Designing a minibinder against a glutamyl-tRNA amidotransferase

Target, from a Marinimicrobia bacterium: MTLVKELQSAMQTAMKSGDSDRVRTLRTLLAKLKEGEIEKGDELSKEELIKILQTAAKQRKEAADMYSDGGRTELADAELKELDIIEEYLPEQLSEEQVTLMIEDAIGETGAESLSDMGKVMPVIMKKAAGQADGKTIQEIVKRKLSD

Starting binder, 73 residues: SREAVEIARRDYRSPKDIYREYGGNPDPETKRYLRKILNAIMDVIDEDGLEVMEEDERIEFKRRIAVLLFKLR

The target site is mostly helical. Ala63, Met66 and Tyr67 offer a hydrophobic surface beside acidic Glu62, Asp65 and Asp69. Glu79 and Glu82 add negative charge, while Arg24, Arg27, Lys32, Arg60 and the loop residue Arg72 are positive. The binder meets this site mainly through its third helix.

Each mutant is made from the best design so far, the incumbent, and compared with it. All structures, and all gains, losses and ties, are computed rather than measured.

1. Would you expect Asp46Glu/Lys62Met to loosen the binder's hold? No, the predicted hold tightens. Glu46, in helix 2, keeps the salt bridge to target Arg72. Met62, in helix 3, retains a backbone hydrogen bond to target Tyr67 and now also packs against it. Removing lysine's charge near Arg72 may help, and binder Met42 and Asp43 now engage that arginine too. Both replacements carry forward, their separate effects unknown.

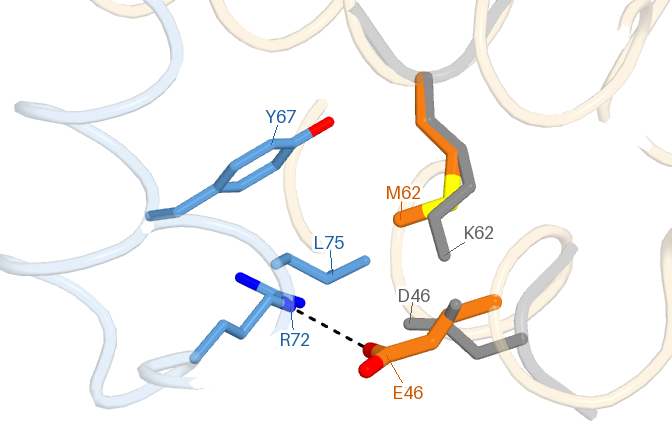
Asp46Glu/Lys62Met with target Tyr67, Arg72 and Leu75, showing old side chains in gray, new ones in orange and target residues in blue. Only one of the repeated predictions is pictured each time, with dashes for its possible hydrogen bonds; the discussion ignores those that don't recur across predictions.

2. How would you characterise binding after Ser14Ala/Phe70Tyr? It is predicted to be greatly impaired. Ser14, in helix 1, has no lasting target contact, while Phe70, in helix 3, lies against target Glu62, Asp65 and Met66. The mutant cannot be placed reliably, so contacts do not reveal which replacement is responsible.

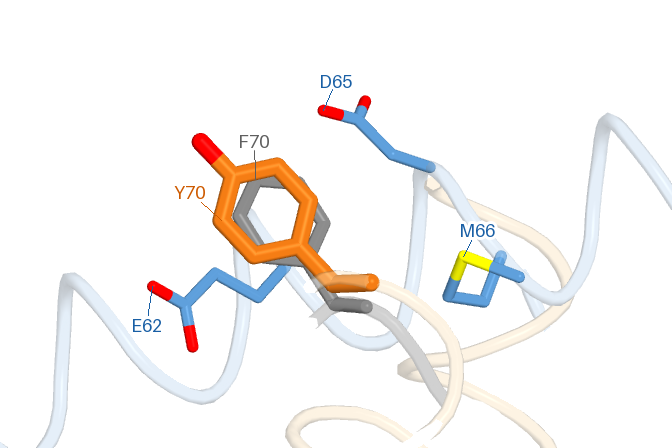
Phe70Tyr overlaid on the incumbent's pose, with target Glu62, Asp65 and Met66.

3. Does Leu69Ala/Phe70Ala give better affinity than the incumbent has? No, predicted affinity is much poorer. Both helix 3 positions still touch target Met66, but Ala70 does not reach target Glu62 or Asp65. The lost packing surface probably outweighs new hydrogen bonding between binder Asn39 and target Arg72.

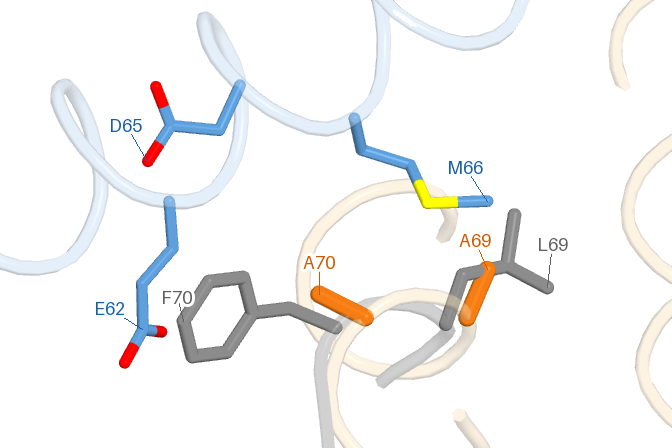
Leu69Ala/Phe70Ala beside target Glu62, Asp65 and Met66.

4. Is Ser1Gly/Ile59Met a help, a hindrance or neither? Neither, really, for predicted binding. Position 1 makes no stable target contact in either form. In helix 3, Met59 keeps isoleucine's contact with target Arg24 and also reaches target Ala78 and Glu82. The extra packing brings no evident net benefit, and the incumbent stays.

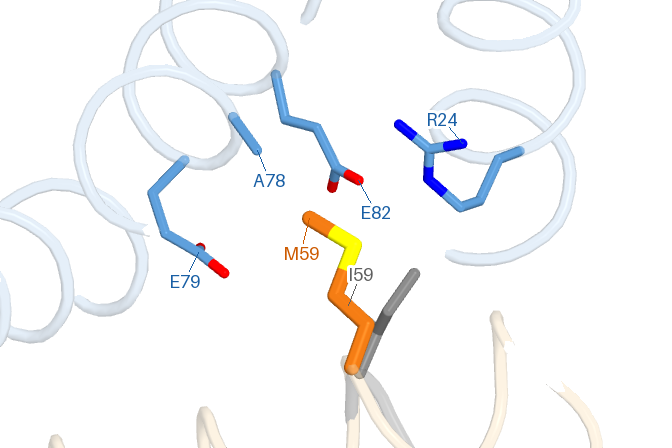
Ile59Met with target Arg24, Ala78, Glu79 and Glu82.

5. Is Glu46Lys/Ala66Ile positive, negative or null for affinity? Strongly negative, by prediction, with no dependable binding geometry. Lysine puts a positive charge where Glu46 pairs with target Arg72. Isoleucine adds branched bulk to helix 3 where Ala66 fits against target Ala63 and Tyr67. Repulsion, crowding or both could be responsible.

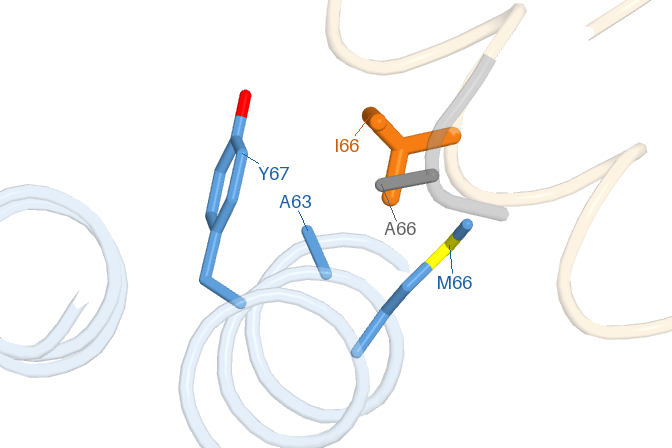
Ala66Ile with target Ala63, Met66 and Tyr67.

6. Should Met42Gly/Asp56Trp loosen the hold? Yes, the modelled hold loosens greatly. Glycine gives up the packing of Met42 against target Tyr67 and Arg72, and may also destabilise helix 2. In helix 3, Asp56 rests against target Arg24 and forms a salt bridge with Arg27, whereas the uncharged tryptophan only grazes Arg24.

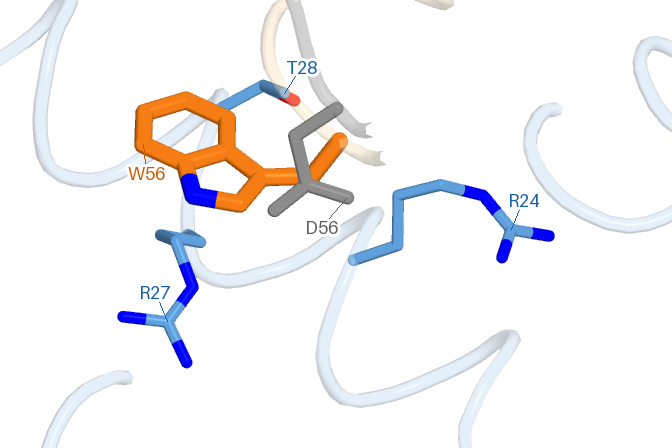
Asp56Trp near target Arg24, Arg27 and Thr28.

7. What is the binding outcome of Arg63Tyr/Phe70Arg? Computed binding is severely impaired, and no convincing complex emerges. Binder Arg63, in helix 3, forms salt bridges with target Glu79 and Glu82 despite lying near target Arg60. Tyrosine cannot supply that charge, and position 70 simultaneously loses its aromatic ring. Either loss could matter.

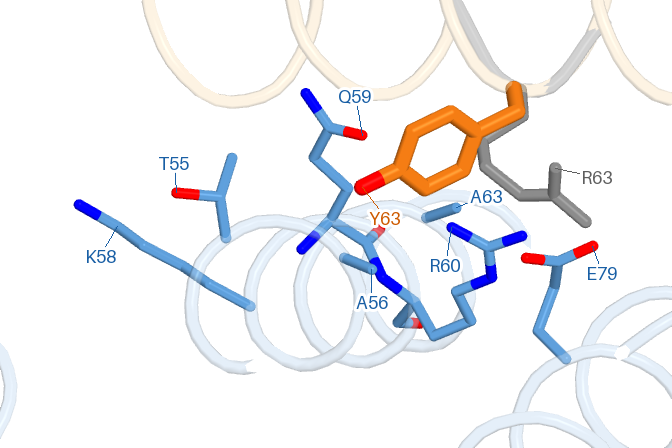
Arg63Tyr superimposed on the incumbent's pose, with target residues including Gln59, Arg60 and Glu79.

8. Does Asp56Gln/Phe70Lys improve on the incumbent's affinity? No, predicted affinity is poorer. Gln56 stays against target Arg24 but trades the Arg27 salt bridge for a hydrogen bond to target Thr28. Lys70 packs against target Glu62 and Met66 and, along with binder Arg73, pairs with target Asp65. These additions apparently fail to repay what is lost.

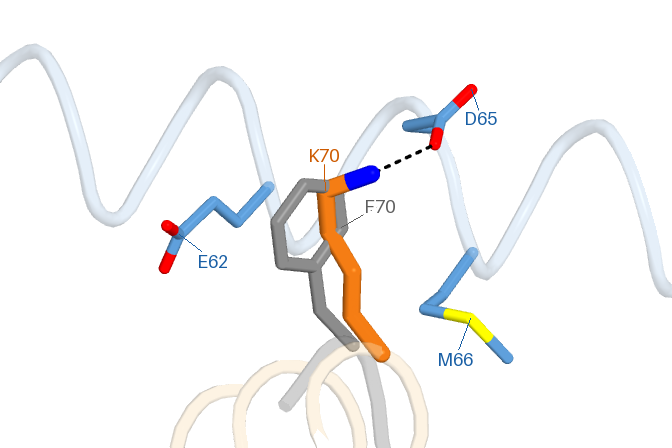
Phe70Lys with target Glu62, Asp65 and Met66.

9. What is your verdict on Ile59Asp/Ala66Tyr: help, hindrance or neither? A major hindrance to predicted binding, leaving the binder's placement uncertain. Aspartate replaces the hydrophobic side chain lying along target Arg24, and tyrosine may be too large for alanine's space beside target Ala63 and Tyr67.

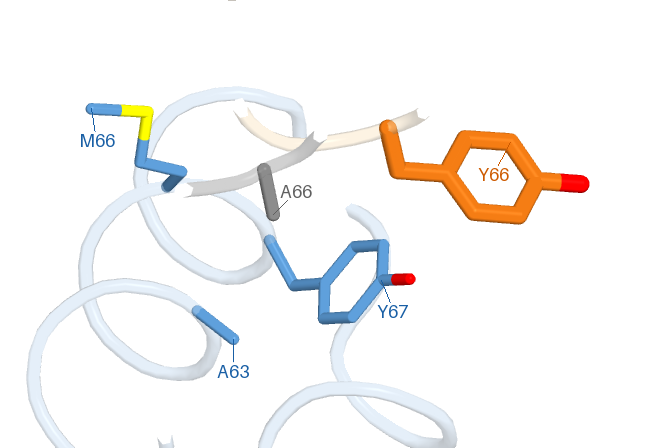
Ala66Tyr beside target Ala63, Met66 and Tyr67.

10. How would you rate Glu46Asp/Leu69Glu for affinity? Strongly negative, according to the prediction, which finds no reliable arrangement. Aspartate at 46 already pairs with target Arg72 in the starting design, so suspicion falls more on Glu69, which puts a charge where leucine covers target Met66. The paired change cannot confirm this.

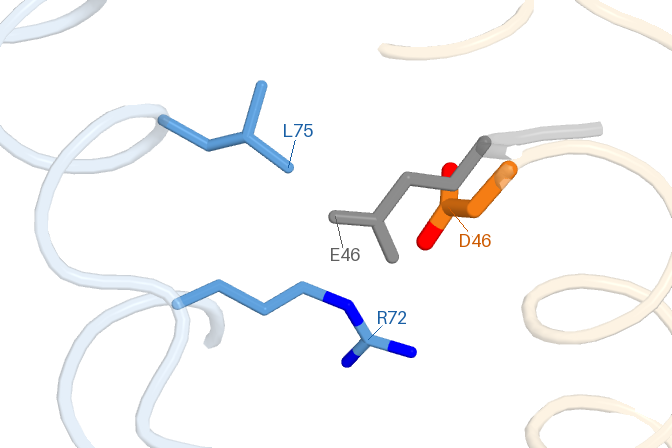
Glu46Asp overlaid on the incumbent's pose, with target Arg72 and Leu75.

11. Would you expect Asp43Ser/Arg73Leu to weaken the grip? Yes, the predicted grip is far weaker. Ser43 loses the salt bridge to target Arg72, and binder Met42 loses contact with that arginine too. In the binder's terminal loop, Arg73 lies against target Met66, whereas leucine merely brushes target Met66 and Asp69. Both regions may contribute to the decline.

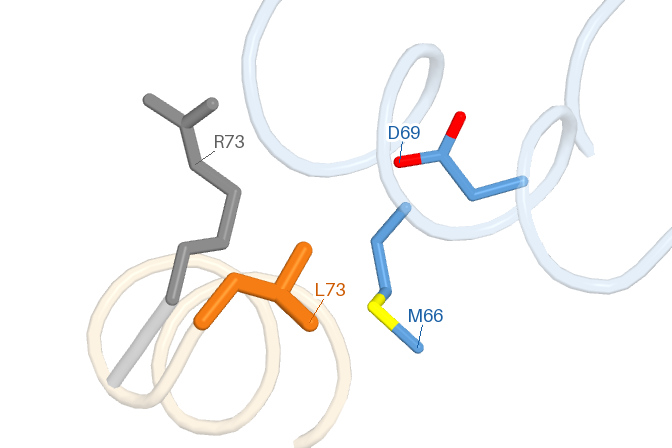
Arg73Leu with target Met66 and Asp69.

12. How does binding fare with Arg63Tyr/Ala66Leu? It is predicted to suffer badly, with no trustworthy fit to the target. Tyrosine again removes the charge that pairs with target Glu79 and Glu82, while leucine may crowd target Ala63 and Tyr67. Their effects cannot be separated here.

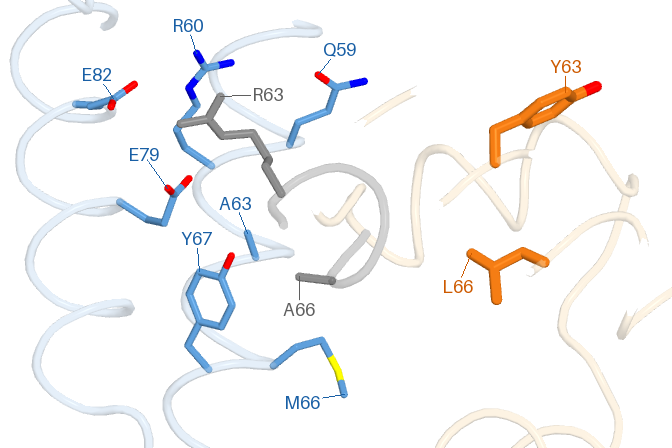
Arg63Tyr/Ala66Leu laid over the incumbent's pose, with target residues including Ala63, Tyr67, Glu79 and Glu82.

13. Does Val67Arg/Phe70Glu offer better affinity than the incumbent? No, computed affinity is far poorer, and the binding mode is unresolved. Both replacements put charges at hydrophobic helix 3 contacts. Val67 ordinarily meets target Gln59, and a glutamate in place of Phe70 would plausibly be repelled by target Glu62 and Asp65.

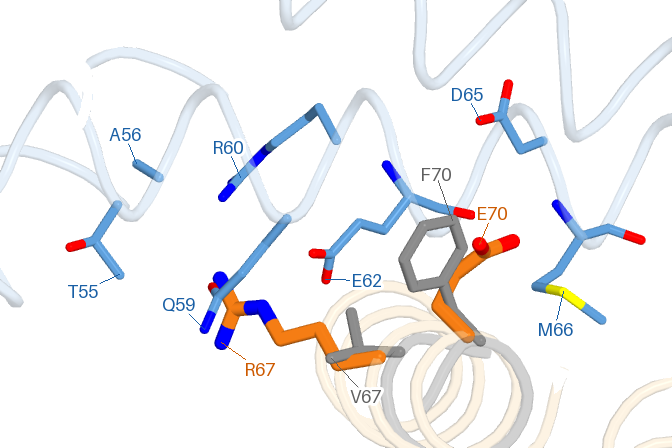
Val67Arg/Phe70Glu superimposed on the incumbent's pose, with target residues including Gln59, Glu62, Asp65 and Met66.

14. Would you call Pro15Ala/Phe70Tyr a help, a hindrance or neither? A help to predicted binding, and both replacements enter the incumbent. Tyr70 meets target Glu62, Asp65 and Met66 as phenylalanine does, and position 15 has no persistent target contact, so contacts do not explain the gain. Alanine may suit helix 1 better than proline. Tyr70 also appears in the much poorer mutant 2, suggesting that the accompanying replacement matters.

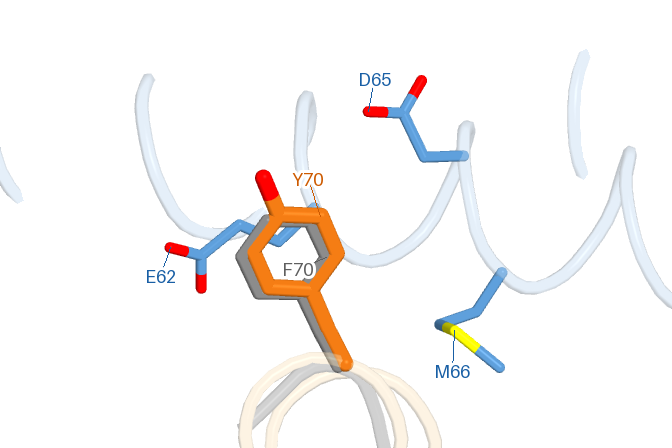
Phe70Tyr beside target Glu62, Asp65 and Met66.

15. Does Asp17Ala/Asn25Lys rate as positive, negative or null for affinity? Null, most likely, as predicted affinity is about equal. Position 17, in helix 1, and position 25, in a loop, make no sustained target contact before or after, which may explain the tolerance. Neither replacement is kept.

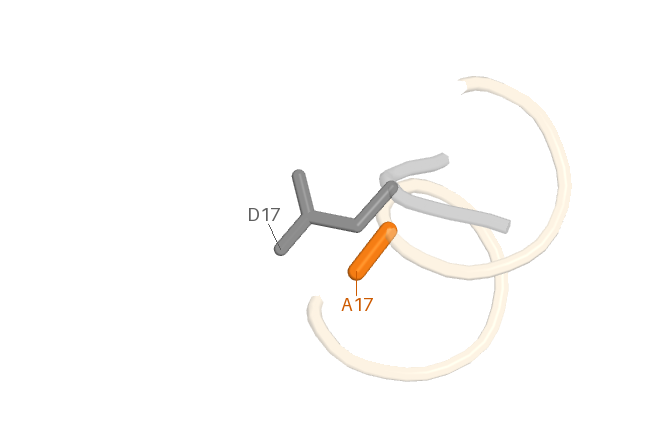
Asp17Ala, with no target residue near enough to be drawn.

16. Would Glu55Tyr/Arg63Leu loosen the hold? Yes, the predicted hold loosens sharply, and the binder has no well-defined placement. Glu55, in helix 3, only skims target Arg24, whereas Arg63 pairs with target Glu79 and Glu82. Losing those salt bridges is the likelier cause, although Tyr55 may contribute.

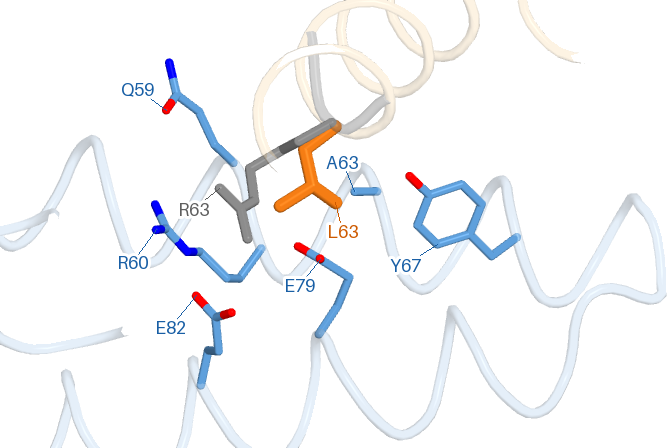
Arg63Leu overlaid on the incumbent's pose, with target residues including Arg60, Glu79 and Glu82.

The best design is mutant 14, which carries Pro15Ala/Asp46Glu/Lys62Met/Phe70Tyr. It has a confidently modelled interface and is predicted to bind far better than the starting design.

Final sequence: SREAVEIARRDYRSAKDIYREYGGNPDPETKRYLRKILNAIMDVIEEDGLEVMEEDERIEFMRRIAVLLYKLR

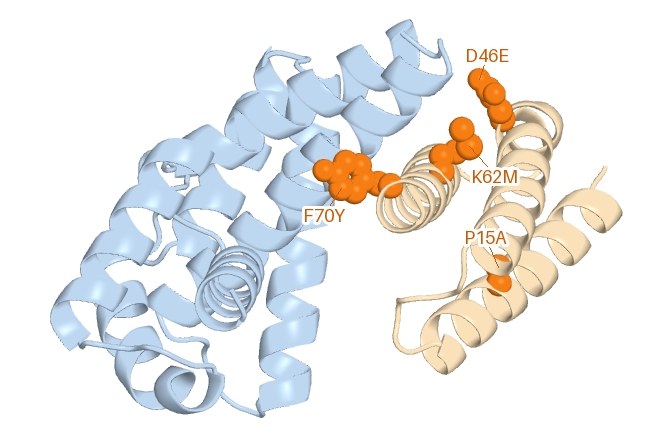
The final complex, with the target in pale blue, the binder in pale orange and side chains that differ from the start as orange spheres.

Because replacements come in pairs, the lesson for any single position is an inference. The predictions favor a closely packed helix 3: Met62 against target Tyr67, a small Ala66 against target Ala63 and Tyr67, Val67 against target Gln59, and Leu69 with an aromatic residue at 70 over target Met66.

Around that core they favor complementary charges. Acidic binder residues at 43 and 46, supported by Met42, engage target Arg72. Binder Asp56 pairs with target Arg27, binder Glu60 with target Lys32, binder Arg63 with target Glu79 and Glu82, and binder Arg73 with target Asp69. On the binder, the predictions argue against bulk at 66, small or charged side chains at 69 and 70, loss of the arginine at 63, and positive charge facing target Arg72.